The target is a DUF2283 domain-containing protein from Rhodoferax sp.

Target sequence: MNIAYDKATDSLYIHLGDCASVASDEVTDGVVLDFDASGTLVGLDVQQAGQRVDVNNLAVQSNYAEQDDILHLRMSDKPITREVSRDWNTHIGYAADGTIVEIVLLDAKRMHRSRMVSGSHHA

Starting nanobody, numbered sequentially along the chain: EVQLVESGGGLVQPGGSLRLSCAASGRDFSIYAMGWFRQAPGKGRELVASIFWSVGTTYYPDSVEGRFTISRDNAKRMVYLQMNSLRAEDTAVYYCAALIKFPGEPLRQYWGQGTQVTVSS

This is the structural model for those sequences.
């Protein structure tokens, strides 16, 4: 897992796989999942990251439970007050101040979202 | 260890109602989310409802929205599925699922054994 923050665009990108992205799914405002041709998750893009994570104290903790194919990304210890879930496979928890506390992805290596249009953007 | 035990399945006529229950039992765990899945013969398992445990956010696919309602009892560690206006295509084994956190361990997914729901005249 590689994490890249681009200060000029205020974009945080989390590299999760090596294959080229061919599809994207914006699961909530400013959080985009990228998938390769087989439907495997290869990246996560947080747009306007200064508003959504603490970029000055960025310490993304990741845990991959291989047995259950669960990726758990933790970005904050703040209490979760709001959750966005489009289905069982994607959960995003937000603090009261609107920052992302955690992202939980089930079927992380085989995840694909057919409802999102190809509105991908560059990090 | 966590066990999920479903109950409330059975035979019902079209247009009828059933209420499923699922209890999460065990020690020293917290619930992140719970949900209900169903699997008809020869088909894959599909989500029919989920609930985020801390704030109660729910999700339903289009096929059941407006007919099924998920709810929870935090103190009893139970989740419920109220199924109304049942149709023959709702016939399936219904499984409870949970995302569970033990202290110091990664998040894990658990499944119940399933309860049969049959909608038939």
């Amino acid at each position: 897992m590689n994490i890249a923050y681009d200060k000029a665009t205020d974009s945080l990108y989390i590299h999760l796989g090596d294959c080229a992205s061919v599809a994207s799914d914006e699961v909530t405002d400013g959080v985009v999942l990228d998938f390769d041709a087989s439907g495997t998750l290869v990246g996560l893009d947080v747009q306007q990251a200064g508003q959504r994570v603490d970029v000055n104290n960025l310490a993304v903790q990741s845990n991959y439970a291989e047995q259950d194919d669960i990726l758990h990304l933790r970005m904050s210890d703040k209490p979760i007050t709001r959750e966005v879930s489009r289905d069982w496979n994607t959960h995003i928890g937000y603090a009261a101040d609107g920052t992302i506390v955690e992202i939980v992805l089930l079927d992380a290596k085989r995840m694909h979202r057919s409802r999102m249009v190809s509105g991908s953007h560059h990090a | 260890e966590v066990q999920l035990v479903e109950s409330g399945g059975g035979l019902v006529q079209p247009g009828g109602s059933l209420r499923l229950s699922c209890a999460a039992s065990g020690r020293d765990f917290s619930i992140y989310a719970m949900g209900w899945f169903r699997q008809a013969p020869g088909k894959g398992r599909e989500l029919v409802a989920s609930i985020f445990w801390s704030v109660g956010t729910t999700y339903y696919p289009d096929s059941v929205e407006g007919r099924f309602t998920i709810s929870r009892d935090n103190a009893k560690r139970m989740v419920y599925l109220q199924m109304n206006s049942l149709r023959a295509e709702d016939t399936a084994v219904y499984y409870c699922a949970a995302l569970i956190k033990f202290p110091g361990e990664p998040l894990r997914q658990y499944w119940g054994q399933g309860t049969q729901v049959t909608v038939s005249s």

All structures and outcomes here are computed rather than measured, and real binding may differ.

## Variant 1: positions 57 and 109

The binder takes arginine in place of Thr57, which grazes target Glu83, and histidine in place of Gln109, which hydrogen-bonds to target Asp68 and Trp88. It is predicted to fall far short of the starting design, which remains the current lead. No reliable binding arrangement emerges, and either mutation could be responsible.

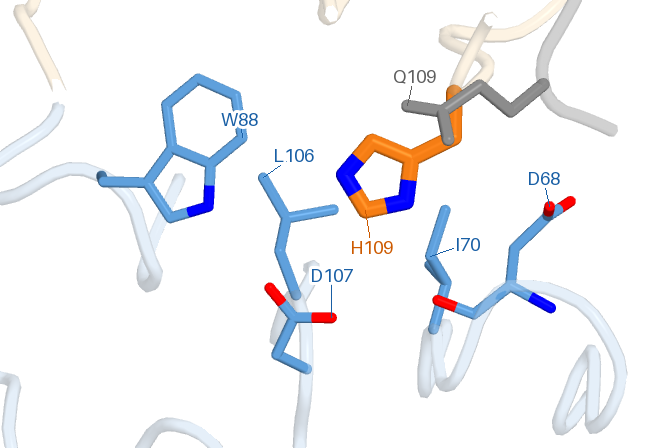
Histidine in place of Gln109 near target Asp68 and Trp88, with the old side chain gray, the new one orange and target residues blue. These views use one predicted model apiece and draw its polar contacts as dashes; the text counts only contacts that most of the models share.

## Variant 2: position 59

This mutant has tryptophan in place of CDR2's Tyr59, which rests against target Arg86 and Asp87. Predicted binding is roughly preserved, and the lead stands. The larger ring meets the target's C-terminal tail (Val117 and Gly119 to His121), while binder Thr58 and Tyr60 hydrogen-bond to the tail's backbone. These gains may only offset the contacts given up.

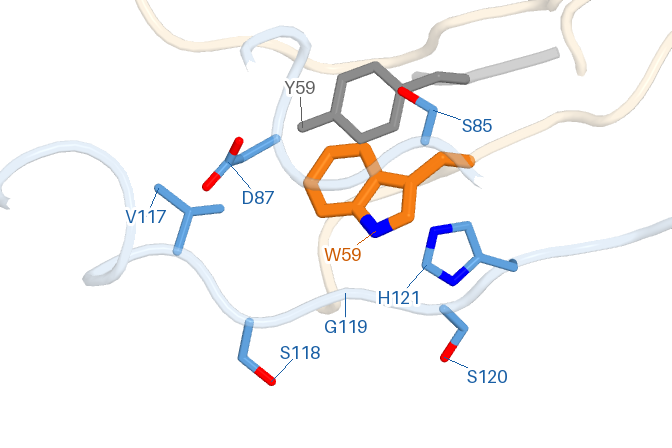
Tryptophan in place of Tyr59, with target Asp87 and Val117 to His121.

## Variant 3: positions 57 and 106

The binder gets serine in place of Thr57, beside target Glu83, and glycine in place of CDR3's Pro106, which brushes target Asn63 and Ala65. Predicted binding goes up, making this the current lead. Ser57 hydrogen-bonds to Glu83, while Gly106 only grazes Asn63. The less hindered hydroxyl may reach the carboxylate more easily, though added CDR3 flexibility could also contribute.

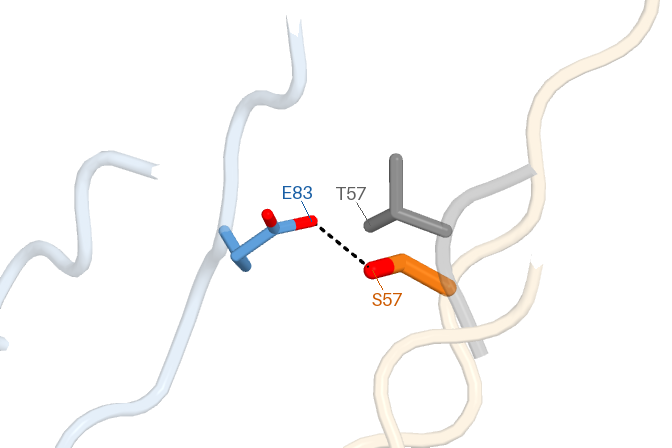
Serine in place of Thr57, with target Glu83.

## Variant 4: positions 35, 99 and 107

This variant has serine in place of Gly35, phenylalanine in place of Leu99 and isoleucine in place of Leu107. Gly35 skims target Trp88, Leu99 contacts target Trp88, His91 and Leu106, and Leu107 contacts target Ile70 and Val104. The predicted effect is strongly unfavorable, and the complex cannot be modelled reliably. Added bulk around Trp88 is a possible cause.

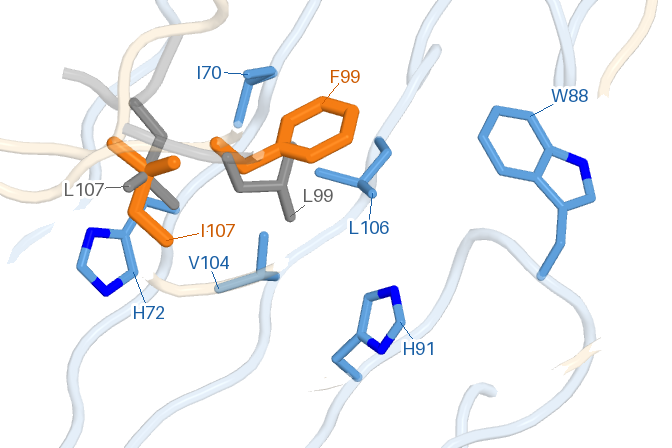
Isoleucine in place of Leu107 and phenylalanine in place of Leu99, with target Ile70, Trp88, Val104 and Leu106.

## Variant 5: positions 33 and 57

Next come glutamine in place of CDR1's Ala33, which sits against target Trp88, and methionine in place of Ser57, the partner of target Glu83. The complex shows severely impaired predicted binding. Gln33 still meets Trp88 and Met57 touches target Glu83, His122 and Ala123, but the binder shifts. Losing the serine's hydrogen bond or crowding Trp88 could explain the drop.

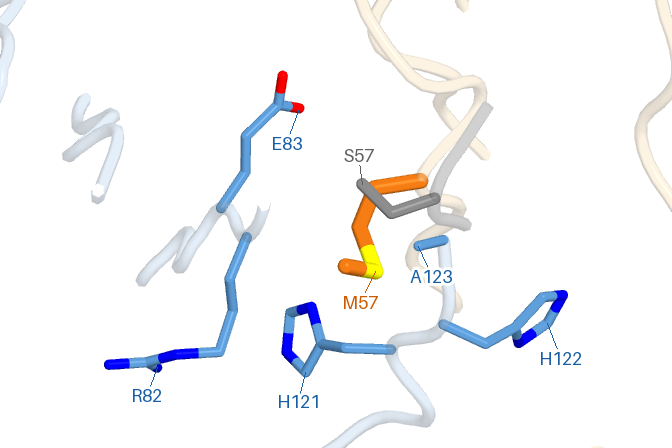
Methionine in place of Ser57, with target Glu83, His122 and Ala123.

## Variant 6: positions 99 and 109

CDR3 receives arginine in place of Leu99 and leucine in place of Gln109, both of which contact target Trp88. This binder is expected to underperform the current lead by far, and its placement is uncertain. Arginine probably brings charge into a hydrophobic patch, while leucine's side chain cannot hydrogen-bond.

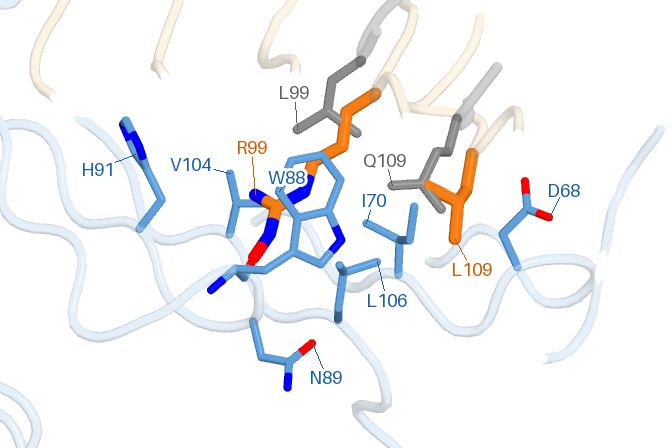
Arginine in place of Leu99 and leucine in place of Gln109, with target Asp68, Trp88 and Leu106.

## Variant 7: positions 32 and 109

This mutant has lysine in place of Tyr32 and glutamate in place of Gln109. CDR1's Tyr32 lies against target His91 and Val104 and hydrogen-bonds to target Glu102; Gln109 links target Asp68 and Trp88. Predicted binding is greatly diminished, with no dependable arrangement. Lysine lacks the ring's flat surface, and glutamate may be repelled by Asp68.

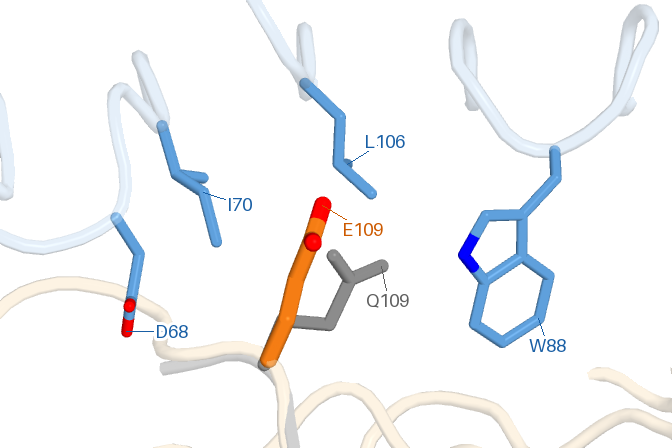
Glutamate in place of Gln109 near target Asp68 and Trp88, with the variant laid onto the earlier design's pose.

## Variant 8: position 107

The binder carries phenylalanine in place of Leu107, which touches target Ile70 and Val104. Predicted binding is about flat, so the mutation is not kept. The ring retains both contacts and reaches target His72, suggesting that this spot has spare room but offers little for filling it.

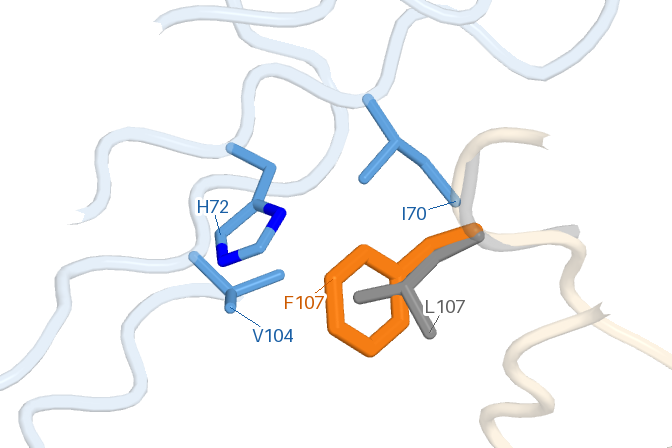
Phenylalanine in place of Leu107, with target Ile70, His72 and Val104.

## Variant 9: position 59

Here the binder has tryptophan in place of Tyr59, which makes no consistent target contact in the current lead. The predicted effect is favorable, and this becomes the lead. Trp59 touches target Asp87 and the tail from Val117 to His121, and binder Thr58 and Tyr60 pair with the tail's backbone. Unlike in variant 2, the tyrosine has little to give up, which may explain the difference.

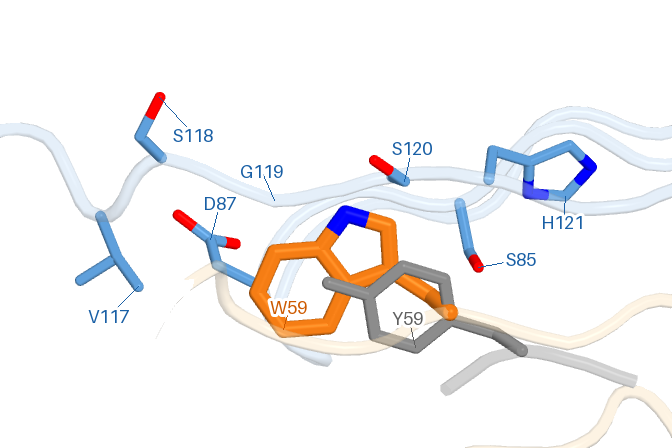
Tryptophan in place of Tyr59, with target Asp87 and Val117 to His121.

## Variant 10: position 52

CDR2 takes leucine in place of Phe52, which lies against target Ile80 and Glu83. The complex shows much weaker predicted binding. Leu52 touches Glu83 and target His91 but not Ile80. Binder Ser54 gains a hydrogen bond to Glu83 as Ser57 loses its own, and binder Leu47 and Trp59 leave target Asp87. In this loop, the smaller side chain seems to unsettle its neighbors.

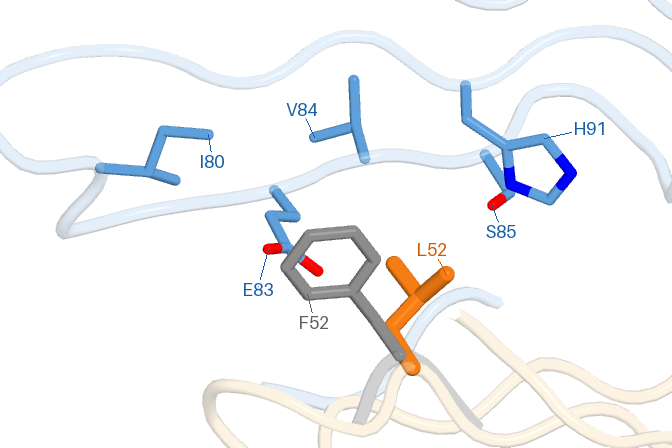
Leucine in place of Phe52, with target Ile80, Glu83 and His91.

## Variant 11: positions 32, 55 and 108

The mutations are arginine in place of Tyr32, glycine in place of Val55 and leucine in place of Arg108. Tyr32 meets target His91, Glu102 and Val104, Val55 meets target Thr81 and Arg82, and Arg108 forms a salt bridge with target Asp68. This binder is predicted to trail the current lead badly. Arg32 pairs with target Glu83 and Glu102, but Gly55 loses steady contact, Leu108 only skims the surface, and binder Gln109 releases Asp68. The new charge pairs apparently cannot cover these losses.

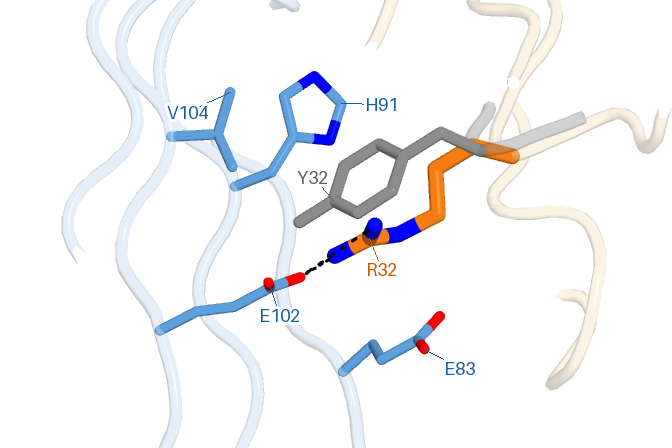
Arginine in place of Tyr32, with target Glu83, His91, Glu102 and Val104.

## Variant 12: positions 99 and 107

This mutant has tyrosine in place of Leu99, against target Trp88 and Leu106, and valine in place of Leu107, against target Ile70 and Val104. Predicted binding is sharply diminished, and no convincing complex forms. As in variant 4, a ring at 99 accompanies a beta-branched residue at 107, so crowding and lost reach cannot be told apart.

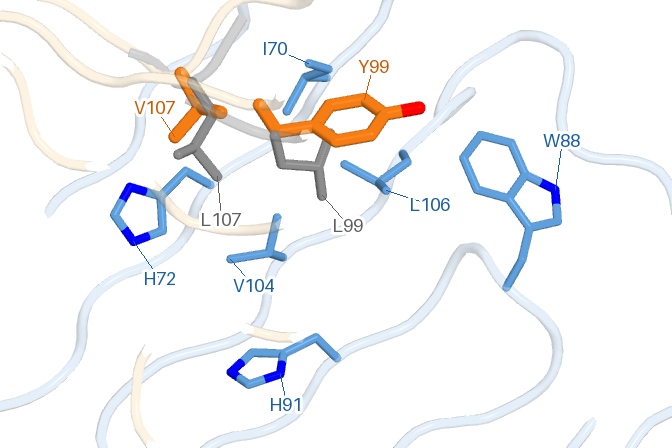
Valine in place of Leu107 and tyrosine in place of Leu99, with target Ile70, Trp88, Val104 and Leu106.

## Variant 13: positions 50 and 58

CDR2 gets proline in place of Ser50, against target Trp88, and tyrosine in place of Thr58, whose backbone pairs with target His122. Predicted binding is down relative to the current lead. Both contacts survive and Tyr58 also leans on His122, but binder Ser57 loses its hydrogen bond to target Glu83. Proline may distort the strand leading into the loop.

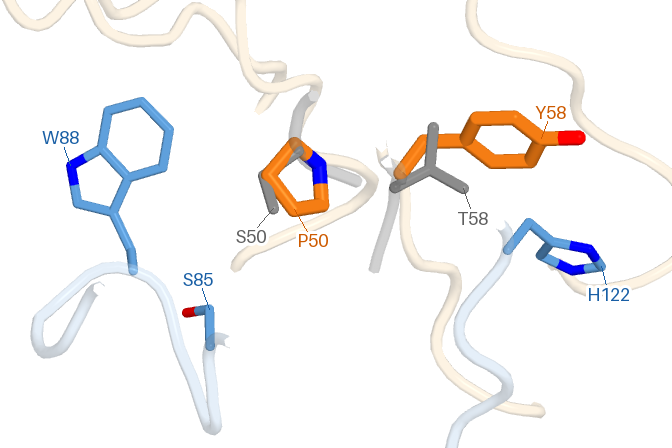
Tyrosine in place of Thr58 and proline in place of Ser50, with target Trp88 and His122.

## Variant 14: positions 52, 54 and 55

This variant has leucine in place of Phe52, asparagine in place of Ser54 and leucine in place of Val55. Phe52 touches target Ile80 and Glu83, Ser54 has no lasting contact, and Val55 touches target Thr81 and Arg82. The predicted effect is favorable, and the variant becomes the current lead.

Leu52 meets target Glu83, Val84 and His91, Asn54 grazes Ile80 and Glu83, and Leu55 spans Ile80 to Glu83. The binder's backbone at 55 to 57 now hydrogen-bonds to Glu83, although several tail contacts disappear. Leu52 alone was unfavorable, so the gain seems to need its neighbors, perhaps because Leu55 covers the vacated Ile80.

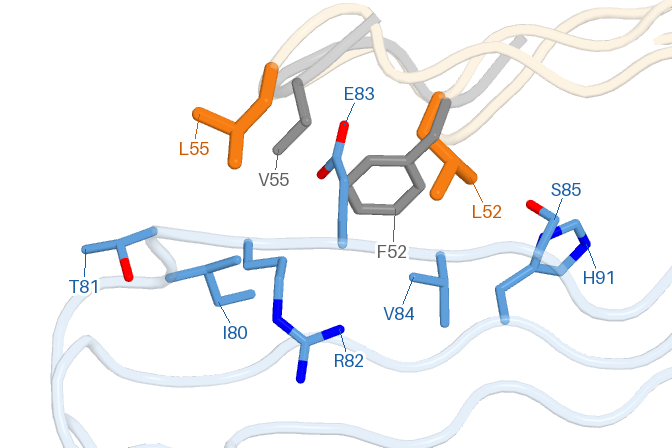
Leucine in place of Val55 and of Phe52, with target Ile80 to Val84 and His91.

## Variant 15: positions 57, 99 and 108

The binder takes glycine in place of Ser57, phenylalanine in place of Leu99 and isoleucine in place of Arg108. Ser57 bonds to target Glu83, Leu99 touches target Trp88 and Leu106, and Arg108 holds target Gln67 and Asp68. The complex shows heavily impaired predicted binding and no trustworthy arrangement. Losing the hydroxyl, losing the charge or crowding Trp88 could each contribute.

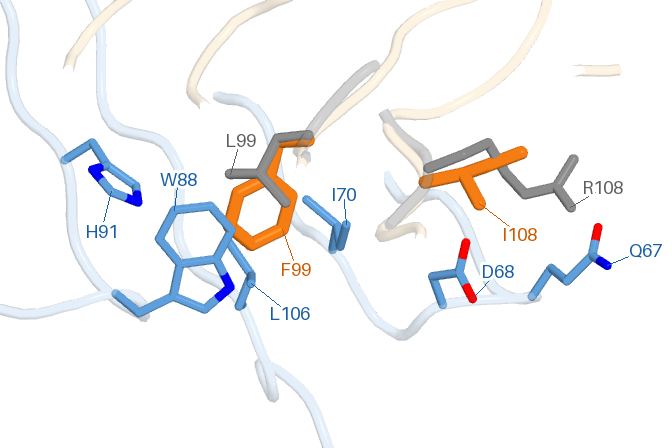
Phenylalanine in place of Leu99 and isoleucine in place of Arg108 near target Asp68 and Trp88, with the variant laid onto the earlier design's pose.

## Variant 16: positions 55 and 108

Next are glutamate in place of Leu55, which covers target Ile80 to Glu83, and glutamine in place of Arg108, which holds target Gln67 and Asp68. This binder is expected to do far worse than the current lead. Neither new residue keeps a steady contact, and the binder shifts, its Tyr32 moving from target Glu102 to Glu83. Glutamate may be repelled by Glu83, and neutral glutamine cannot form the salt bridge.

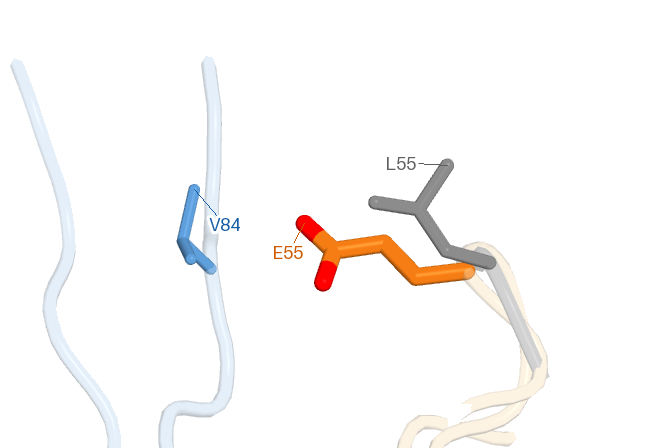
Glutamate in place of Leu55 near target Val84, with the old binder laid onto the new pose.

## Variant 17: positions 55, 57 and 106

This mutant has phenylalanine in place of Leu55, asparagine in place of Ser57 and proline in place of Gly106. Leu55 and Ser57 both hydrogen-bond to target Glu83, while Gly106 brushes target Asn63 and Ala65. Predicted binding is greatly diminished. Phe55 misses target Ile80, Asn57 only grazes Glu83, and the loop's hydrogen bonds to it vanish. Pro106 contacts much what glycine did, so a poorer CDR2 fit is the likelier cause.

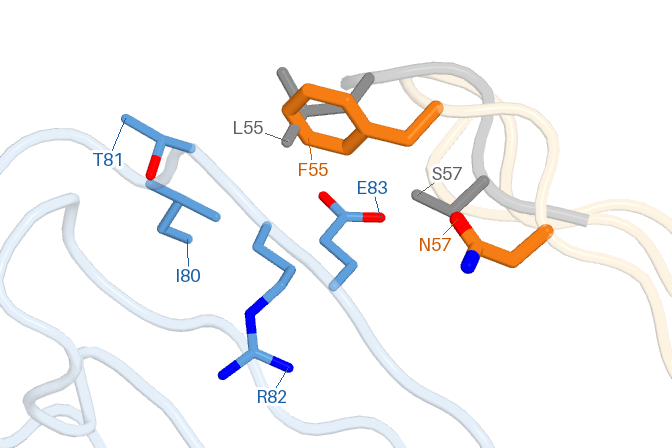
Phenylalanine in place of Leu55 and asparagine in place of Ser57, with target Ile80 to Glu83.

## The final design

Variant 14 is the best overall, carrying Leu52, Asn54, Leu55, Ser57, Trp59 and Gly106. It is predicted to bind far better than the starting nanobody, with moderate confidence in the modelled interface.

Final sequence: EVQLVESGGGLVQPGGSLRLSCAASGRDFSIYAMGWFRQAPGKGRELVASILWNLGSTWYPDSVEGRFTISRDNAKRMVYLQMNSLRAEDTAVYYCAALIKFPGEGLRQYWGQGTQVTVSS

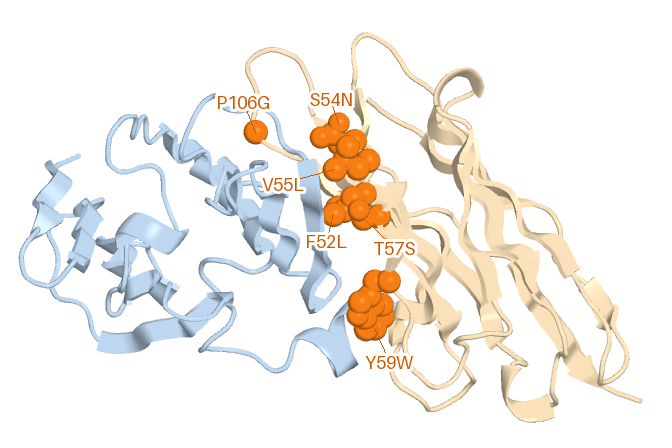
The final complex, with the target pale blue, the binder pale orange and side chains that differ from the start as orange spheres.

## What this target wants

The predictions favor enclosing target Trp88 with small binder residues at 33, 50 and 97 and hydrophobic Phe37, Leu47 and Leu99. Along target Ile80 to Val84, they favor leucines at 52 and 55, introduced together with Asn54, and a small hydroxyl at 57 so that CDR2 can hydrogen-bond to Glu83. Tryptophan at 59 can help, depending on the rest of the design.

Elsewhere, they favor the binder's Tyr32 against target His91, Glu102 and Val104, and leucine or phenylalanine at 107 against target Ile70 and Val104. Positively charged Arg108 and polar Gln109 suit the region around target Asp68.

They disfavor rings or charge at binder position 99, glycine, glutamate or phenylalanine at 55, and replacing Tyr32, Ser57, Arg108 or Gln109. These warnings come from combined mutations, so no single substitution is shown to be the cause.